# Editing a minibinder against a Fagaceae cystatin

A phenylalanine near the C-terminus of the target, a cystatin domain-containing protein from Fagaceae, sits at the center of this site. The 79-residue binder pairs a strand with the one carrying that ring and gathers side chains around it.

Target: MKAQKYCYYLFLLTLLILPIYATDFGGKPGVRGKHGWKPIKNIKDPYVKGIADFALFESNKRLHFNLLFEGVLRGQTRSSNGTYFRLVVAAKNGAHIRNYRTVVFEQPWADLRKLVYLIAFKKH

Starting binder: QLFEASDDPKEQEAAIKAYIRYRLREAGVKGVDGLDIEVVPADGLTPAQLGEDADMDALLASARQVLADQAAEEAEEEQ

Co-folded model of the target and the binder:
């Protein structure tokens, strides 16, 4: 069993077990956000940081940015033959820390991880 | 205004930015021209895919927050 697939499945278990346990006592299967996005309860999970690091690395490579990771503020996942991670990542860009909204898709069993987008807004 | 996908990465980036600005203006947001947008799209990302895969409401809220912060800073400087 490859270590990366193991960490992925352990992380998926935390998404499945914790939300089910927390919500099953309160009623219906959790109110899904638009398009079935589920919030990440443990935003400090090292797996989530790995996804954020990947997003910043790919962004730096593609556009010659020098974004430096500061933290993951929040995120959600969506299952669709793999996992989409939708994160808000704080990263330093020069003297400024900005919040980047990013989506990463992965299928660890196929050794696939790709950046879908990374977007930030700033003042002129 | 729908923008088609392009083979040119600069045109793809511009189309995504234009779509976000369009959605902000459609929602009645003021000052959109004073907003810079940094985008790193995947190859082949279209405005339609962004609207489906992104939390478009969250993206627009983030843009509104930046514009609101800018307006507050400008008001304080005029005092």
């Amino acid at each position: 069993m490859k270590a990366q697939k193991y960490c992925y499945y352990l992380f998926l278990l935390t998404l499945l077990i914790l939300p089910i346990y927390a919500t099953d006592f309160g009623g219906k299967p959790g109110v899904r956000g638009k398009h079935g996005w589920k919030p990440i309860k443990n935003i400090k999970d090292p797996y989530v940081k790995g996804i954020a690091d990947f997003a910043l690395f790919e962004s730096n490579k593609r556009l010659h940015f020098n974004l430096l990771f500061e933290g993951v503020l929040r995120g959600q996942t969506r299952s669709s033959n793999g996992t989409y991670f939708r994160l808000v990542v704080a990263a330093k860009n020069g003297a400024h820390i900005r919040n980047y909204r990013t989506v990463v898709f992965e299928q660890p069993w196929a050794d696939l991880r790709k950046l879908v987008y990374l977007i930030a807004f700033k003042k002129h | 205004q729908l923008f088609e996908a392009s083979d040119d990465p600069k045109e793809q980036e511009a189309a995504i930015k234009a779509y976000i600005r369009y959605r902000l203006r459609e929602a009645g947001v003021k000052g959109v021209d004073g907003l810079d947008i940094e985008v790193v799209p995947a190859d082949g990302l279209t405005p339609a895919q962004l609207g489906e895969d992104a939390d478009m409401d969250a993206l627009l809220a983030s843009a509104r927050q930046v514009l609101a912060d800018q307006a507050a800073e400008e008001a304080e400087e005029e005092q």

The ring is target F121, surrounded by binder I20, L35, I37, L59, S62, A63 and V66. Every structure and change in binding described here is computed, not measured. Each trial edits the running best, initially the starting binder.

1. D69E is predicted to make no real difference. Neither acid holds a steady contact with the target from this position on helix 3.

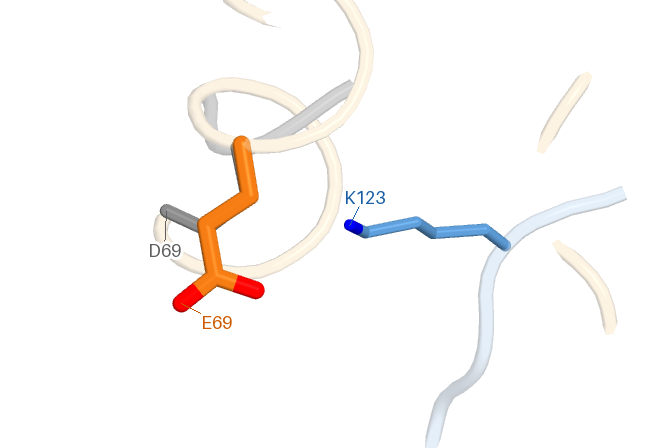
D69E near target K123, with the old binder overlaid on the new pose, the old side chain gray, the new one orange and the target blue. Each close-up shows one of several predicted models, with close polar atoms joined by dashes; only those that persist from model to model count as bonds in the text.

2. A63I is strongly disfavored by the calculation. The helix 3 alanine rests against target F121, and with isoleucine the binder cannot be placed reliably. There is probably little room beyond a methyl group.

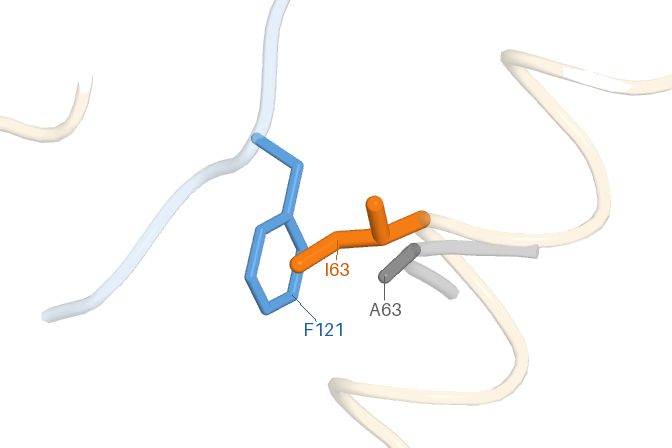
A63I, laid onto the earlier pose, beside target F121.

3. G34K with D53L is strongly favored and becomes the running best. Loop residue 34 keeps its backbone hydrogen bond with target H124. On helix 2, residue 53 trades a salt bridge with target R78 for packing against target Y84 and a backbone hydrogen bond to target R86. Leucine against an aromatic ring is a plausible source of the gain, although neither edit is tested alone.

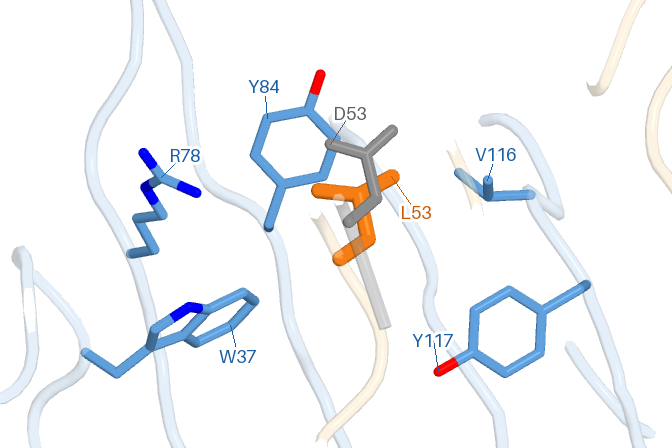
D53L among target W37, R78, Y84, V116 and Y117.

4. D69E, repeated in this background, is predicted to be harmless but no help, and is not kept. Aspartate only grazes target K123, whereas the longer glutamate forms a salt bridge with it. Water may compete too well for that pair to add much.

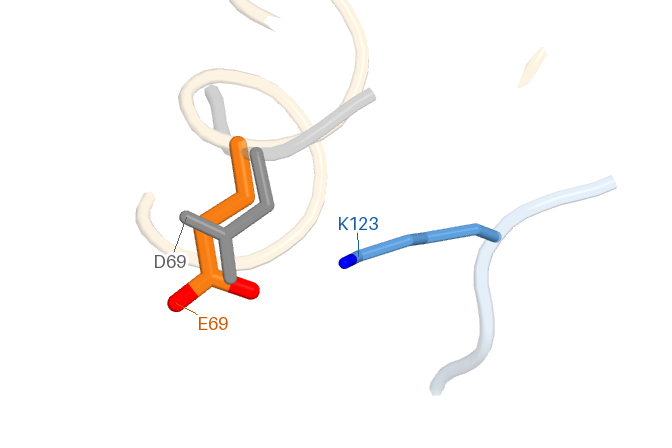
D69E beside target K123.

5. K34L with L45Y is predicted to be very harmful. The backbone bond from residue 34 to target H124 survives. Loop residue 45, formerly just brushing target V116 and Y117, now lies against target K114 and V116. Binder L50 loses target I119, however, so the added contact may cost packing nearby.

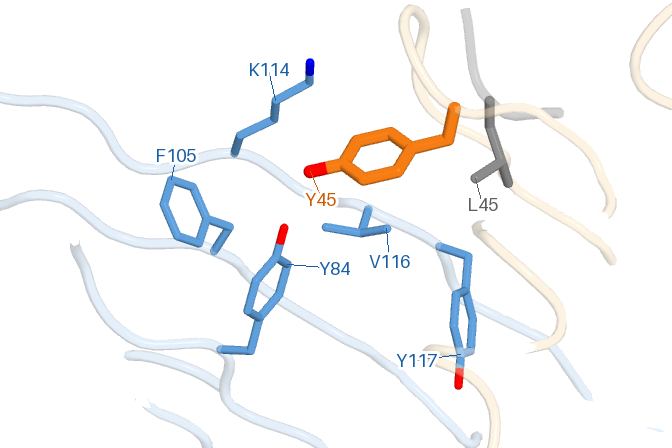
L45Y with target K114, V116 and Y117.

6. The calculation strongly disfavors D55L. Both side chains merely skim target R86 from the loop before helix 3, so the local contacts do not explain the loss. An acid may simply suit this basic neighborhood better.

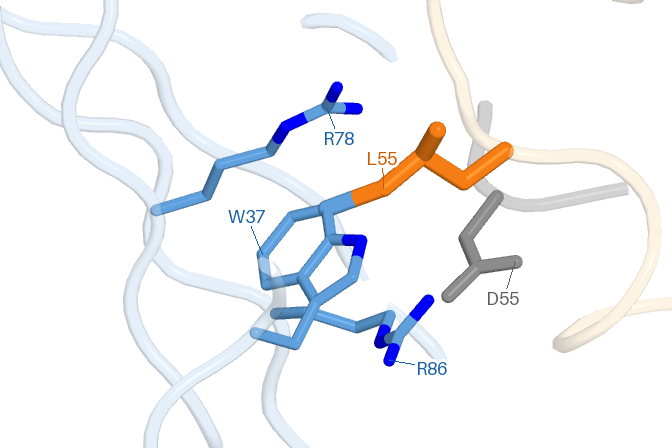
D55L near target W37, R78 and R86, with the old binder overlaid on the new pose.

7. I20W with I37L is also strongly disfavored. Strand residue 37 stays on target F121, but residue 20, on helix 1, moves from that ring to target I119. Binder L50 loses its own contact there, and binder A42 loses its backbone bond with target V116. The bulky indole may be crowding the interface.

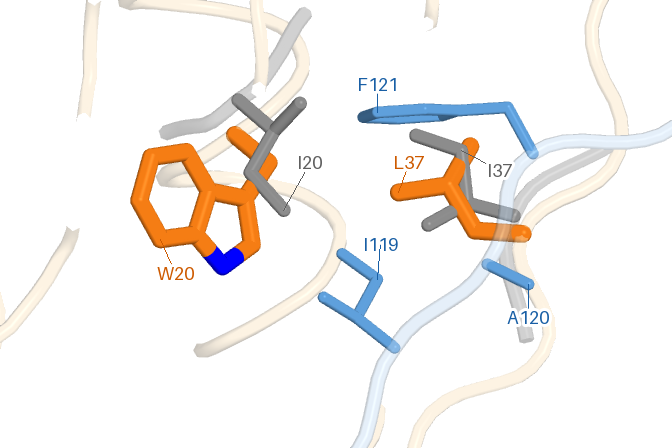
I20W and I37L with target I119, A120 and F121.

8. L45F with A54W is predicted to be harmful. In the loops, F45 settles against target V116, while W54 keeps alanine's contact with target Y117, reaches target I119 and bonds through its backbone to target R86. Binder V39 and L50 lose their packing on this patch, suggesting that the new rings displace useful contacts.

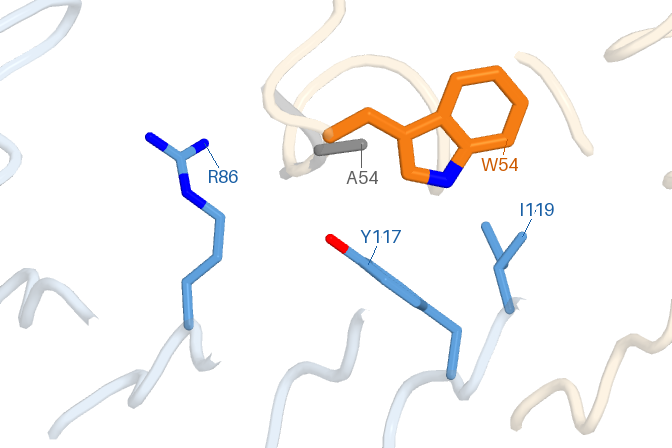
A54W with target R86, Y117 and I119.

9. I20T with S62M is heavily disfavored. Both positions still touch target F121, and the methionine on helix 3 also reaches target R101. Threonine may make the ring's surroundings too polar, or methionine may overfill them; the pair cannot separate these explanations.

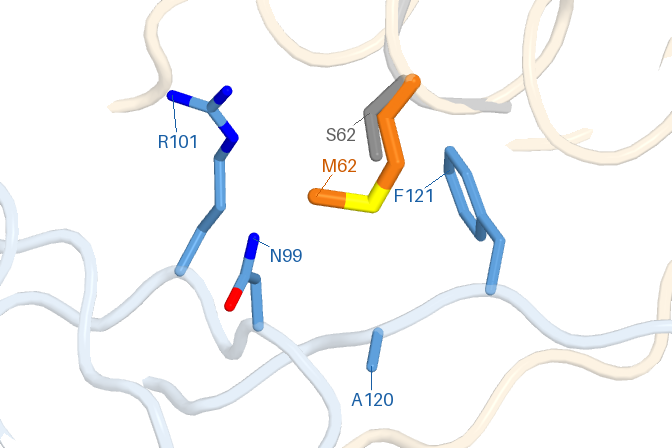
S62M with target N99, R101, A120 and F121.

10. I37V with A63L is predicted to do great harm. Both original side chains lie against target F121, and the variant has no dependable pose to inspect. The resemblance to trial 2 suggests crowding at binder position 63, though shortening residue 37 could contribute.

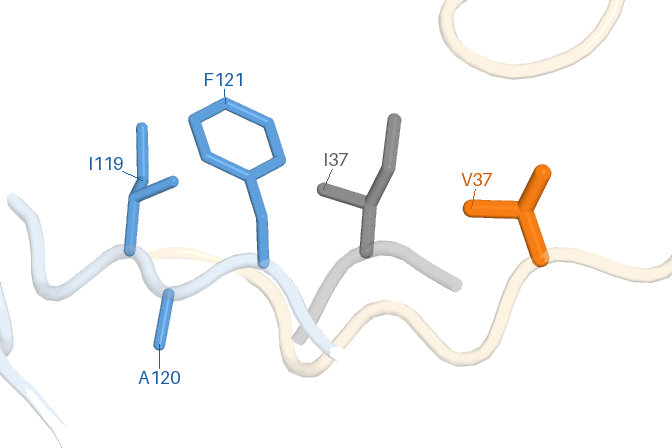
I37V, laid onto the earlier pose, with target I119, A120 and F121.

11. A42E comes out neutral in the calculation and is not kept. The loop glutamate retains alanine's packing and backbone bond with target V116 and adds a salt bridge to target K114. As in trial 4, an extra ion pair need not improve predicted binding.

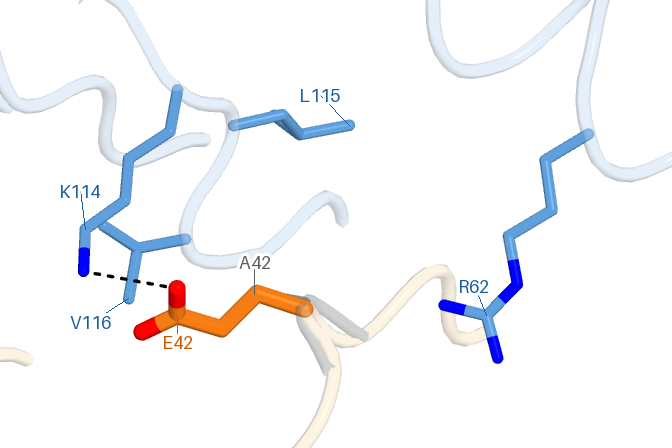
A42E with target R62, K114, L115 and V116.

12. A58D is predicted to be helpful and joins the running best. The alanine on helix 3 hardly reaches target R101, whereas aspartate bridges both target R74 and R101. Binder S62 also gains a hydrogen bond to the latter. One carboxylate between two arginines probably offsets their clustered charge and helps hold them in place.

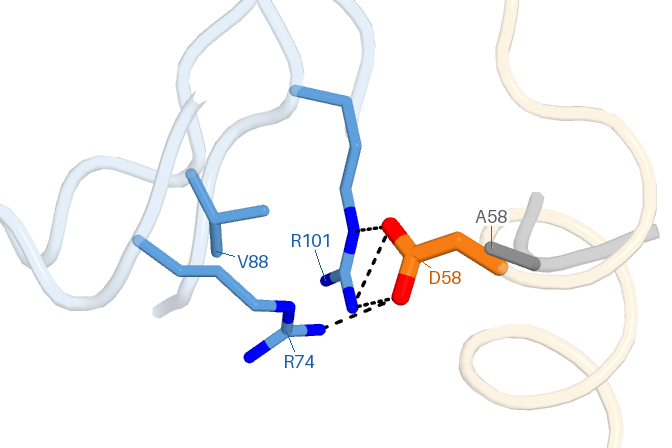
A58D with target R74, V88 and R101.

13. D58E with A63Q is strongly disfavored. Glutamate keeps both salt bridges and adds contact with target V88, and glutamine still meets target F121. Binder E52 loses its salt bridge to target R78, and binder L59 comes off target R101. Given trial 2, bulk at binder position 63 is the likelier cause.

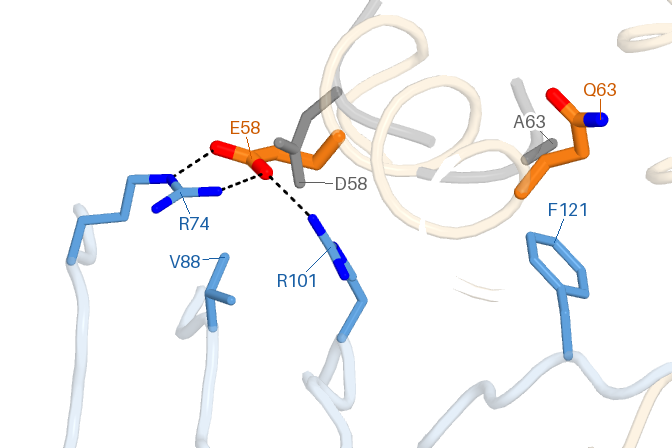
D58E and A63Q with target R74, V88, R101 and F121.

14. The calculation favors E38I with A42P, and both are carried forward. Strand residue 38 gives up its salt bridge to target K122 and its contact with target F65, but lies against target A120 and K122 with its backbone pairing intact. Proline, lacking an amide hydrogen, loses the backbone bond with target V116. Its neighbors gain: P41 nestles against target R62 and L63, and the D43 backbone bonds to target K114. Isoleucine's preference for strands and a stiffer loop could each contribute.

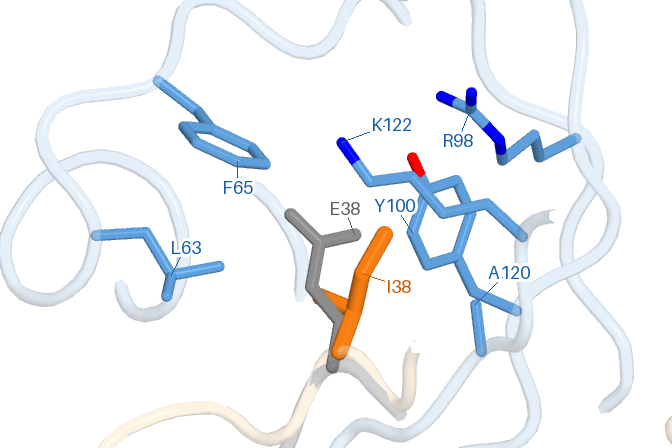
E38I with target F65, Y100, A120 and K122.

15. L53M with D55I is predicted to be very harmful. Residue 53 leaves target Y84 and R86 for target V116 and Y117, while residue 55 stays on target R86 and adds target Y117. The binder shifts, and the contacts just gained by its P41 and D43 disappear. Losing the acid at 55 may matter, as in trial 6.

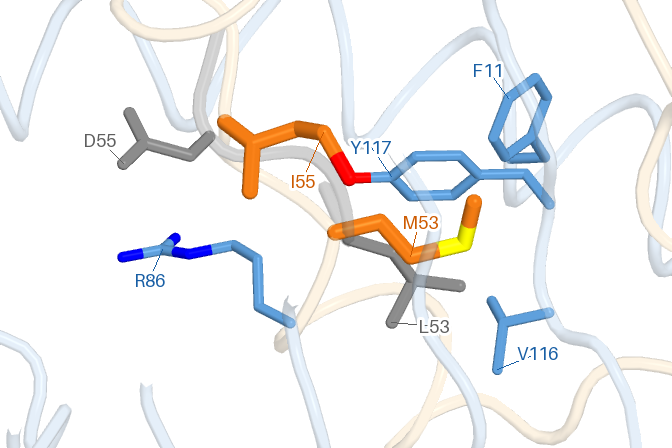
L53M and D55I near target R86, V116 and Y117, with the old binder overlaid on the new pose.

16. L35Q with Q70H is strongly disfavored by the calculation. Strand residue 35 still touches target F121, but now brings a polar amide into a hydrophobic cluster. On helix 3, residue 70 leaves target K123 and only grazes target R101 and F121. The pose shifts, and either edit could be responsible.

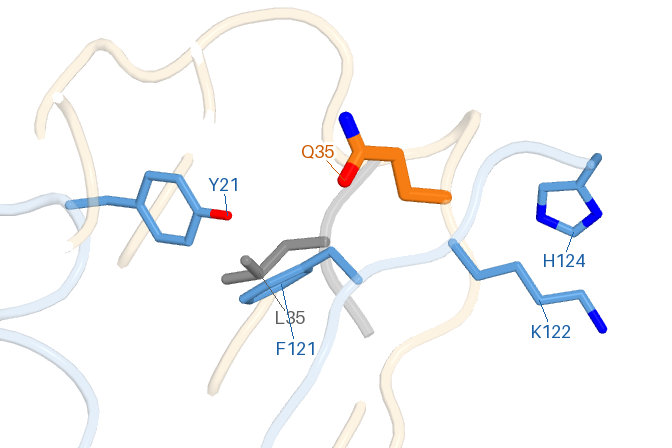
L35Q near target F121, K122 and H124, with the old binder overlaid on the new pose.

17. A54S is predicted to be harmful. Serine keeps the contact with target Y117 and adds a backbone bond to target R86, while binder P41 loses its packing against target R62. With trial 8, this suggests that the position suits something both small and nonpolar.

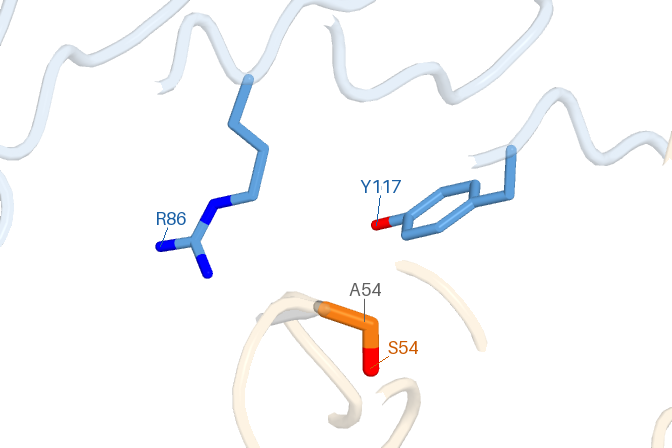
A54S with target R86 and Y117.

The overall best is the design from trial 14, carrying G34K, E38I, A42P, D53L and A58D. The calculation strongly favors it over the start and models its interface with confidence.

Final binder: QLFEASDDPKEQEAAIKAYIRYRLREAGVKGVDKLDIIVVPPDGLTPAQLGELADMDDLLASARQVLADQAAEEAEEEQ

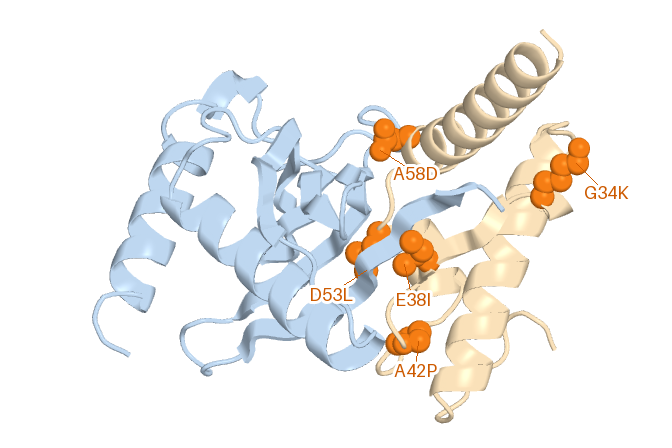
The final complex, with the target pale blue, the binder pale orange and side chains that differ from the start as orange spheres.

The predictions favor a binder that pairs its backbone, through residues 34, 36, 38 and 40, with target H124, K122, A120 and L118. Around target F121 they favor aliphatic side chains at binder 20, 35, 37, 59 and 66, with a small serine at 62 and, above all, alanine at 63. Binder V40 and P41 cover the target helix, L50 and A54 cover target Y117, and L53 meets target Y84. Isoleucine at binder 38 and proline at 42 are favored as a pair.

Charge is favored selectively: aspartate suits binder 58, between target R74 and R101, and binder 55, near target R86, whereas new salt bridges to lysines from binder 42 or 69 add nothing evident. The predictions argue against enlarging residue 63, making 55 hydrophobic or making 54 polar. Less certainly, because these edits come in pairs, they also disfavor aromatic rings at binder 20, 45 or 54 and polar replacements at 20 or 35.